A histidine, the only one in the binding site, sits midway along the first β-strand of the target, a tubulin/FtsZ GTPase domain-containing protein from Eumetazoa. That strand, the helix after it and nearby loops formed the surface facing an 83-residue minibinder.

Target sequence: MREIVHIQAGQCGNQIGAKFWEVISDEHGIDPTGTYHGDSDLQLDRISVYYNEATGGKYVPRAILVDLEPGTMDSVRSGPFGQIFRPDNFVFGLVSS

Starting binder: SRMEQIVRLLRPLVERNLRETEGFVIRVVREGDNYELYVARVYKVGGRYLYLEVRRGANSLEALRRAIRAVIRRVSREAAALQ

Structure prediction before any mutation:
Amino acid sequence: MREIVHIQAGQCGNQIGAKFWEVISDEHGIDPTGTYHGDSDLQLDRISVYYNEATGGKYVPRAILVDLEPGTMDSVRSGPFGQIFRPDNFVFGLVSS
Amino acid sequence: SRMEQIVRLLRPLVERNLRETEGFVIRVVREGDNYELYVARVYKVGGRYLYLEVRRGANSLEALRRAIRAVIRRVSREAAALQ
């Protein structure tokens, strides 16, 4: 029952965070759509630490992305793994989950 | 959930008006009643990233709350000094 919350804030934080999730996803066999393509139960056990399983067998990072400037979030979304993040975890200011 | 409570406690760090060259990467790891708080304050200087990291352990949610508040106070003082 080990779980992580990862929060990335500001332009610098979101740039670093986006790269972190690229690397972790590649290491655990998760593609930009959130689909697991590996064949290892050990990968799946570690995936549950970093990701939530969503509808349709998709894996969604346990990540919250925060910035008061909307351009940062657009940059992350248009990046290589930008589609993997849950839209509700993009926080523009004070009013999120 | 406990993780949502933890995110709310971290709001003062993440809702700040950060300069373009500043940011945070924060991780909270929970296992049972034990927590590890990792707070990295990130600066971009000349195309490179500089990291200032604080790591705190806590054996309860209340201890984690205290650790988070202490980090917030420290970060707020440092931000003011850089103004």
């Amino acid at each position: 029952m080990r779980e992580i919350v990862h929060i990335q804030a500001g332009q610098c934080g979101n740039q670093i965070g986006a790269k972190f999730w690229e690397v972790i996803s590649d290491e655990h066999g998760i593609d930009p759509t959130g689909t697991y393509h590996g064949d290892s139960d050990l990968q799946l056990d570690r995936i549950s630490v970093y990701y939530n399983e969503a509808t349709g067998g998709k894996y969604v990072p346990r990540a919250i992305l925060v910035d008061l400037e909307p351009g940062t979030m657009d940059s992350v979304r248009s990046g290589p793994f930008g589609q993997i993040f849950r839209p509700d975890n993009f926080v523009f200011g004070l009013v999120s989950s | 959930s406990r993780m949502e409570q933890i995110v709310r406690l971290l709001r003062p760090l993440v809702e700040r008006n950060l300069r373009e060259t500043e940011g945070f990467v924060i991780r909270v790891v929970r296992e049972g009643d034990n927590y590890e708080l990792y707070v990295a304050r990130v600066y971009k200087v000349g195309g490179r990233y500089l990291y200032l990291e604080v790591r705190r352990g806590a054996n309860s949610l209340e201890a984690l709350r205290r650790a988070i508040r202490a980090v917030i106070r420290r970060v707020s003082r440092e931000a003011a000094a850089l103004q």

All structures and changes in binding described here were computed, and none was measured.

At the start, the binder's first strand paired with the target's: binder F24, I26, V28 and R30 made backbone hydrogen bonds to target A9, I7, V5 and E3, respectively. The binder's first helix lay against the same target strand, while its second and third strands met target C12 and I16.

## Mutant 1: A79V

A79, in the binder's second helix, had no consistent contact with the target. Replacing it with valine was expected to help, and the mutant became the running best. V79 also stayed clear of the target, and binder R27 stopped resting on target I4, so the contacts did not explain the gain.

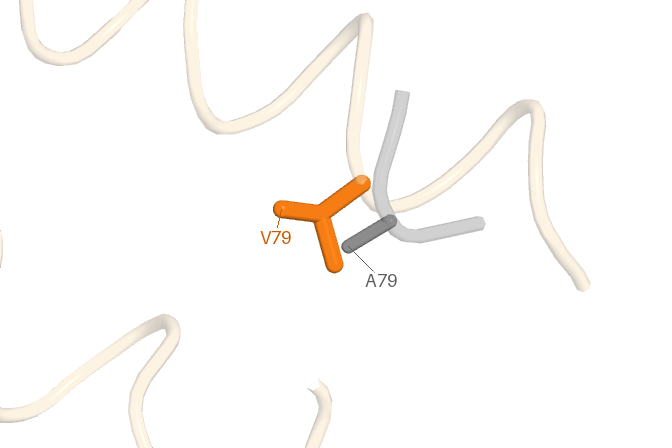
Binder A79V, with the old side chain gray and the new one orange; target residues, blue in close-ups, are too distant to appear here. Here and below, any dashes link polar atoms that lie close in one sampled model; some don't hold up in repeat predictions, and the text doesn't count them.

## Mutant 2: M3L and R30P

Binder M3, in the first helix, lay against target V5, R62 and I64. Binder R30, in the first strand, held target E3 through a backbone hydrogen bond and a salt bridge. With leucine and proline in their places, the modelled interaction got much weaker, and both were dropped.

L3 met target E3 and V5, while P30 only grazed target R2 and E3. Proline has neither a backbone NH nor a charge, which probably cost the polar links to E3, though either substitution could have hurt.

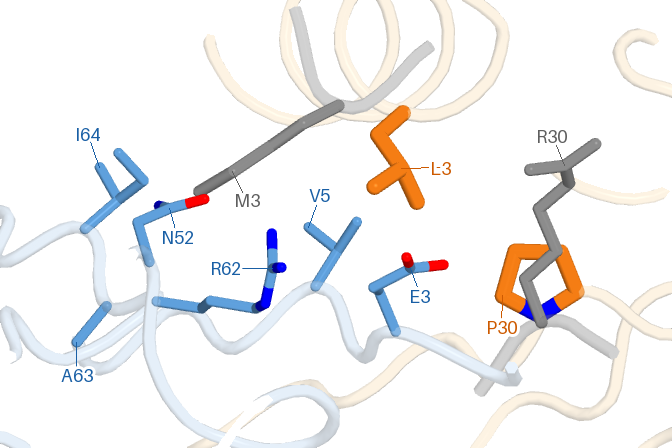
Binder M3L and R30P with target E3, V5, R62 and I64.

## Mutant 3: G23K and V25L

In the binder's first strand, G23 brushed target A9, G10 and G13, and V25 sat against target G13 and I16. The mutant with lysine and leucine here was predicted to bind far more weakly and was set aside. It could not be placed reliably on the target. One or both larger side chains may have lacked room where the target's strand turns into its helix.

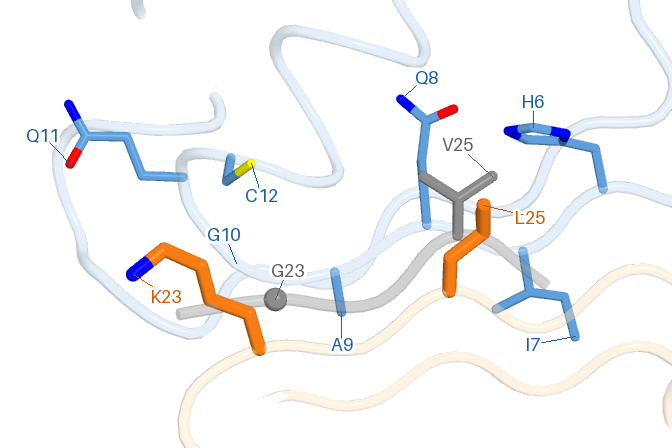
Binder G23K and V25L beside target H6 through C12.

## Mutant 4: R30P

Proline was next tried alone at binder R30, the hydrogen-bond and salt-bridge partner of target E3. It was expected to hurt badly, and arginine stayed. P30 made only glancing contact with target M1, R2 and E3, and binder V25 and V29 came away from target I16 and I4, respectively. In this background, a new salt bridge from binder E31 to target R2 apparently could not offset the losses.

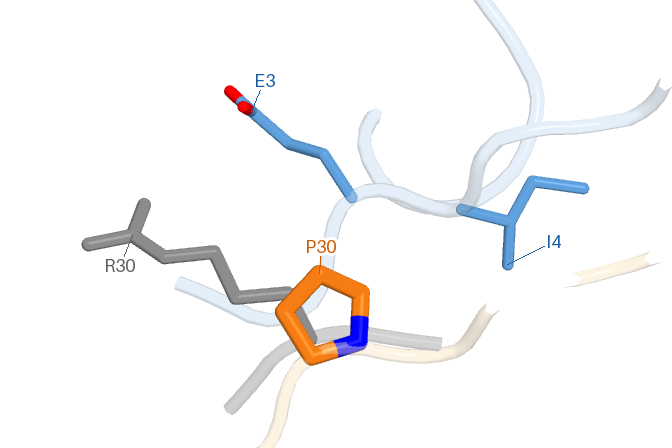
Binder R30P next to target E3 and I4.

## Mutant 5: V29Y and E31R

Toward the end of the binder's first strand, V29 rested on target R2 and I4, and E31 skimmed target M1 and R2. Tyrosine and arginine made the modelled interaction stronger, and both joined A79V in the running best.

Y29 kept valine's partners, R31 settled against target R2, and binder M3 and R27 picked up target E3 and I4, respectively. The aromatic ring plausibly covered its partners more fully, though this mutant could not separate the two substitutions.

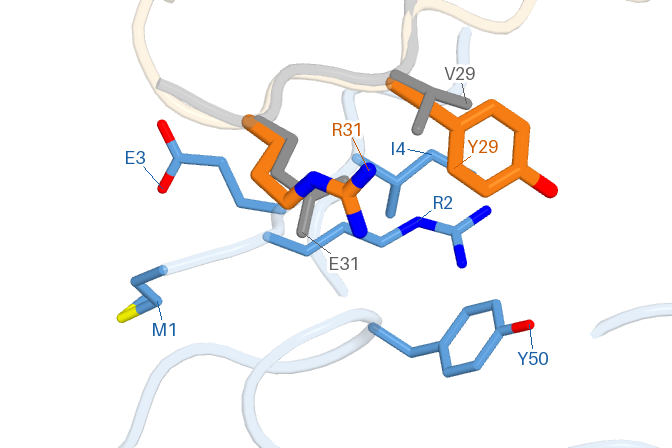
Binder V29Y and E31R with target M1 through I4 and Y50.

## Mutant 6: V7A and F24Y

Binder V7, in the first helix, lightly touched target V5 and I64, while binder F24 both leaned on target A9 and hydrogen-bonded to its backbone. Alanine and tyrosine together were expected to hurt greatly, and neither was kept.

A7 grazed target I7 and I64. Y24 retained the hydrogen bond without the packing, and binder R19 and E22 lost target L68 and C12, respectively. A cavity left by alanine or a poorly accommodated hydroxyl could have shifted the fit.

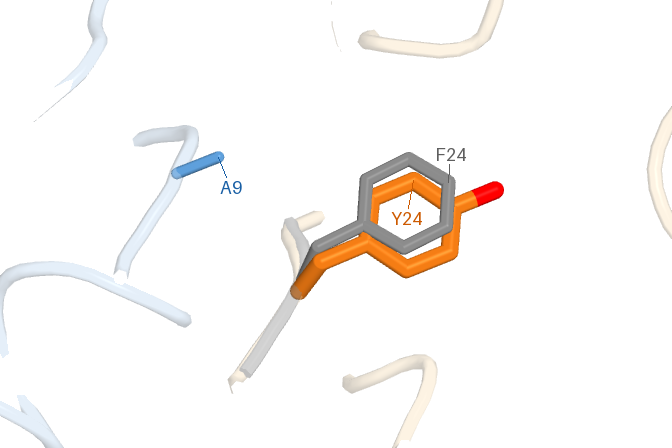
Binder F24Y beside target A9.

## Mutant 7: V28F and R31S

Binder V28 paired with the backbone of target V5, and binder R31 lay along target R2. With phenylalanine and serine, predicted binding was far weaker, so the running best stood. No dependable bound arrangement emerged. A bulky ring may have crowded the paired strands, but the loss of the long arginine could also have mattered.

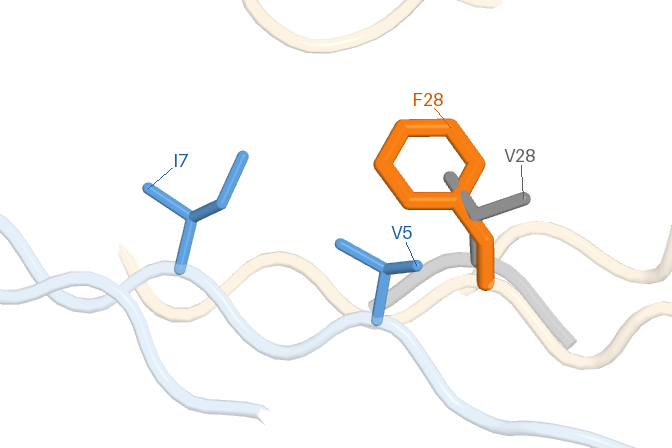
Binder V28F with target V5 and I7.

## Mutant 8: V14F and I26Y

Aromatic rings replaced binder V14, a first-helix residue in faint contact with target A9 and V66, and binder I26, the backbone partner of target I7. The modelled interaction weakened sharply, and the pair was discarded.

Both rings reached target I7, F14 also met target V66, and the backbone bond survived. However, binder M3, L10 and L18 lost target E3, I7 and A9, respectively, suggesting that the added bulk pushed the first helix aside.

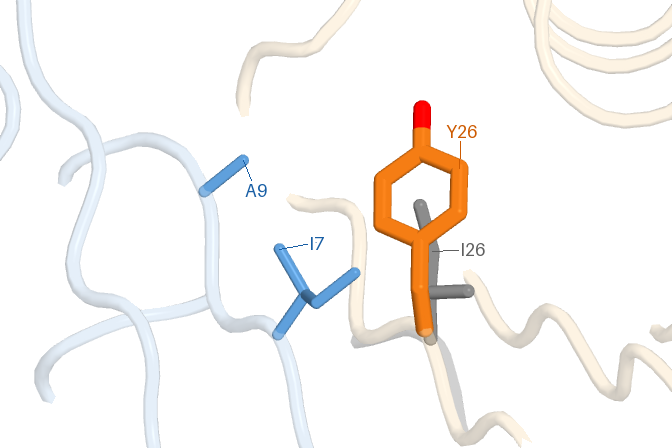
Binder I26Y near target I7 and A9.

## Mutant 9: V28M and Y29W

Two binder neighbours were enlarged: V28, hydrogen-bonded to target V5, and Y29, which covered target R2 and I4. This mutant was predicted to bind much more weakly and went no further.

M28 added packing against target V5, and W29 kept tyrosine's partners. Contacts along the binder's first helix rearranged, and binder V25 left target I16. The extra local contact may have come at the expense of the wider fit.

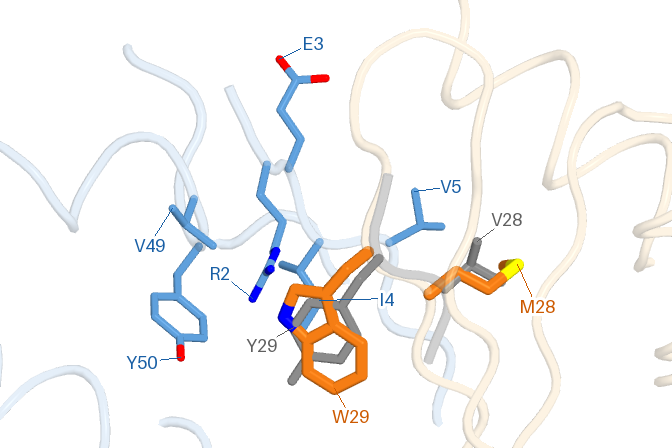
Binder V28M and Y29W with target R2 through V5, V49 and Y50.

## Mutant 10: R27H and Y51F

Binder R27 stretched across target I4, H6 and F20 and hydrogen-bonded to H6. Binder Y51, in the third strand, rested on target I16. Histidine and phenylalanine left predicted binding essentially unchanged, and the running best was retained. Both reproduced the old contacts, suggesting that neither arginine's full charge nor tyrosine's hydroxyl was essential.

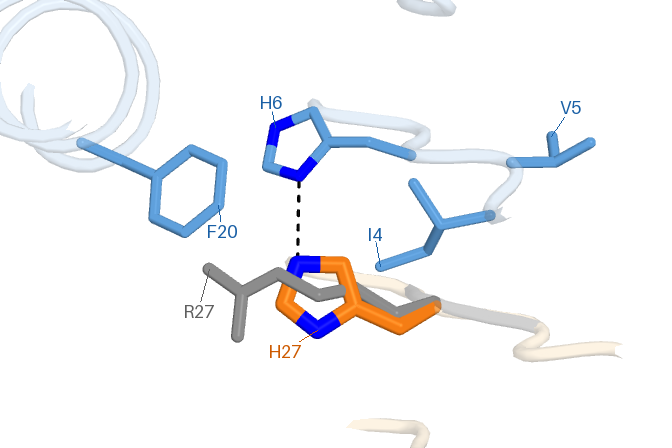
Binder R27H with target I4, V5, H6 and F20.

## Mutant 11: R27N and V28I

Asparagine replaced binder R27, which spanned target I4, H6 and F20, and isoleucine replaced binder V28, the backbone partner of target V5. The substitutions were expected to hurt substantially and were not adopted.

Both positions kept their hydrogen bonds, but N27 packed only against target I4, and binder E22 lost its backbone bonds to target Q11 and C12. Asparagine was probably too short to cover target H6 and F20, although isoleucine's bulk may have contributed.

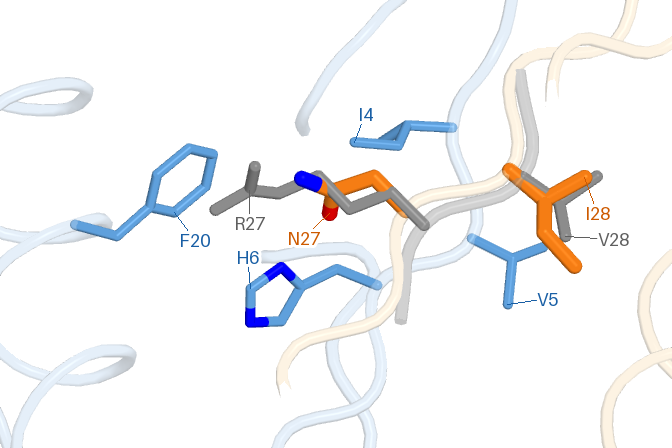
Binder R27N and V28I opposite target I4, V5, H6 and F20.

## Mutant 12: M3L

Binder M3, now lying against target E3 and V5, was changed to leucine on its own. The modelled interaction became far weaker, so methionine remained. L3 had the same partners; elsewhere, binder R19 lost target L68, while binder R11 and V25 gained target V91 and G13. These contacts did not account for so large a drop, though methionine's flexible, unbranched chain may simply fit better.

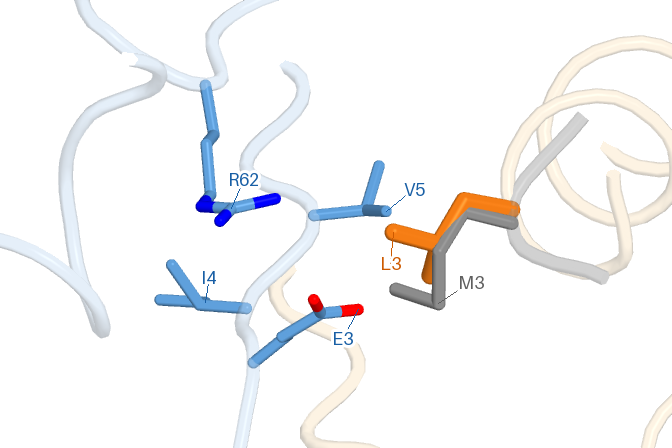
Binder M3L beside target E3, I4, V5 and R62.

## Mutant 13: R19N and V25T

Binder R19, in the first helix, leaned on target L68, and binder V25 on target I16. Asparagine and threonine gave much weaker predicted binding and were rejected.

N19 found no lasting partner, T25 met target G13 instead of I16, and binder R27 lost its hydrogen bond to target H6. A shorter side chain and a more polar one probably suited those hydrophobic partners poorly, with the share of each unknown.

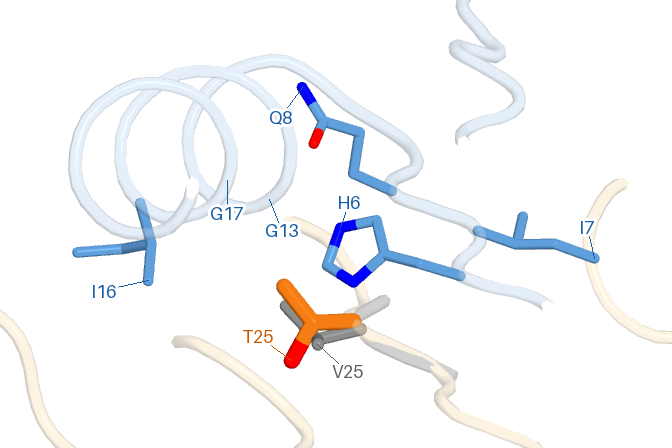
Binder V25T among target H6, I7, Q8, G13, I16 and G17.

## Mutant 14: L18A and R27K

Binder L18, in the first helix, touched target A9 and L68, while binder R27 covered target I4, H6 and F20. Changing them to alanine and lysine was expected to hurt severely, and the running best was unchanged.

A18 had no stable target contact, and K27 kept only target I4, losing the bond to H6. Lost hydrophobic surface at either position could have been responsible, and positive charge alone did not preserve arginine's contacts.

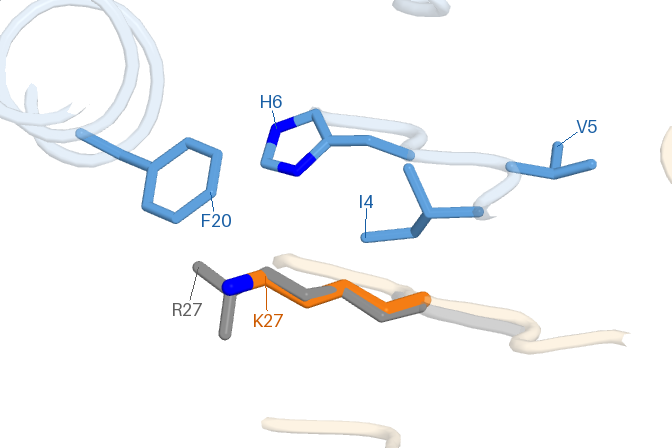
Binder R27K with target I4, V5, H6 and F20.

## Mutant 15: Y29V

Binder Y29, resting on target R2 and I4, was returned to valine with binder R31 left in place. The mutant was predicted to bind more weakly, so tyrosine was kept. V29 reached the same residues, presumably with less surface, and binder R19 lost target L68. This reversal supported a role for tyrosine in the gain of mutant 5.

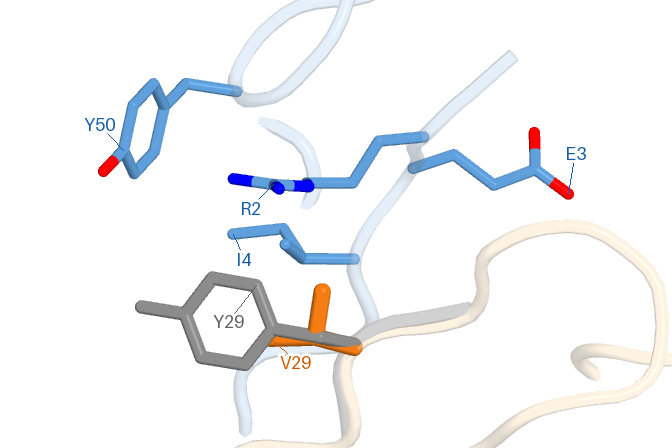
Binder Y29V near target R2, E3, I4 and Y50.

## Mutant 16: G23A and Y51P

Alanine replaced binder G23, which skirted target A9, G10 and G13, and proline replaced binder Y51, which sat on target I16. The modelled interaction was much weaker, and neither was carried forward.

No reliable placement was found. Proline could have disrupted the binder's third strand, or even a methyl group at position 23 may have crowded the target's loop, which would also fit mutant 3.

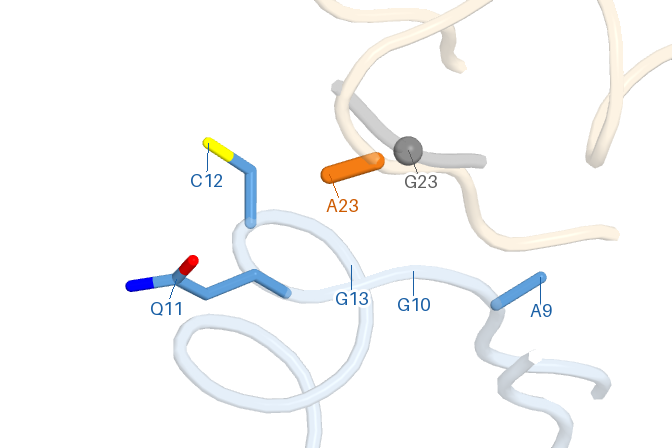
Binder G23A, overlaid on the earlier design's pose, beside target A9 through G13.

## Mutant 17: N17L and R30P

Binder N17, in the first helix, had no persistent target contact, and binder R30 still held target E3 by a backbone hydrogen bond and a salt bridge. With leucine and proline, the mutant was predicted to bind more tightly and became the running best.

L17 stayed off the target, but P30 now sat against target R2 and E3. Binder I6 gained target V5 and binder V25 gained target Q8 and G13, while binder M3, L10 and L18 lost target V5, I7 and A9, respectively. Unlike in mutants 2 and 4, proline was flanked by binder Y29 and R31, which may have let packing replace the polar links. Leucine may also have stabilized the helix; neither explanation was isolated.

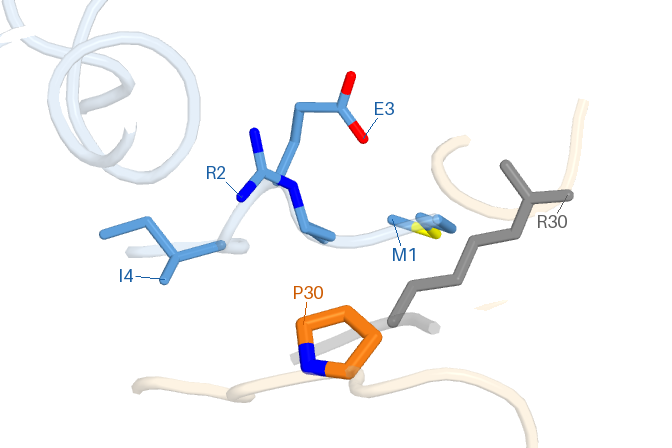
Binder R30P with target M1, R2, E3 and I4.

## The best design

Mutant 17 was the best overall. It carried N17L, V29Y, R30P, E31R and A79V, had a confidently modelled interface, and was predicted to bind far more tightly than the start.

Final binder: SRMEQIVRLLRPLVERLLRETEGFVIRVYPRGDNYELYVARVYKVGGRYLYLEVRRGANSLEALRRAIRAVIRRVSREVAALQ

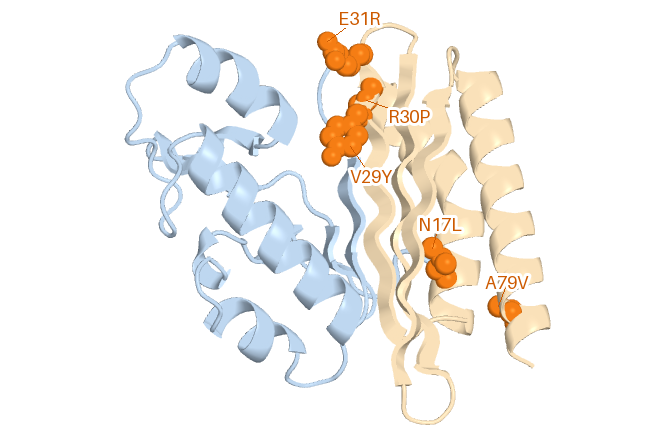
The final complex, with the target pale blue, the binder pale orange and side chains that differ from the start as orange spheres.

## What this target wants

The predictions favored a binder strand pairing through positions 24, 26 and 28 with target A9, I7 and V5. Phenylalanine, isoleucine and valine served there, and every mutant enlarging one fared much worse, though always alongside a second substitution. Binder position 27 appeared to need both a hydrogen bond to target H6 and coverage of target I4, H6 and F20, which arginine and histidine supplied but lysine and asparagine did not.

Single substitutions favored tyrosine over valine at binder position 29 and methionine over leucine at position 3. Paired ones pointed, less directly, to keeping binder G23 small, L18 large and hydrophobic, and V25 and an aromatic residue at 51 against target I16.

The predictions argued against extra bulk near the target's strand-to-helix turn and against trimming the first helix's contact residues. Proline at binder position 30 was favored only in the company of L17, Y29 and R31; without them, the models preferred arginine and its polar links to target E3.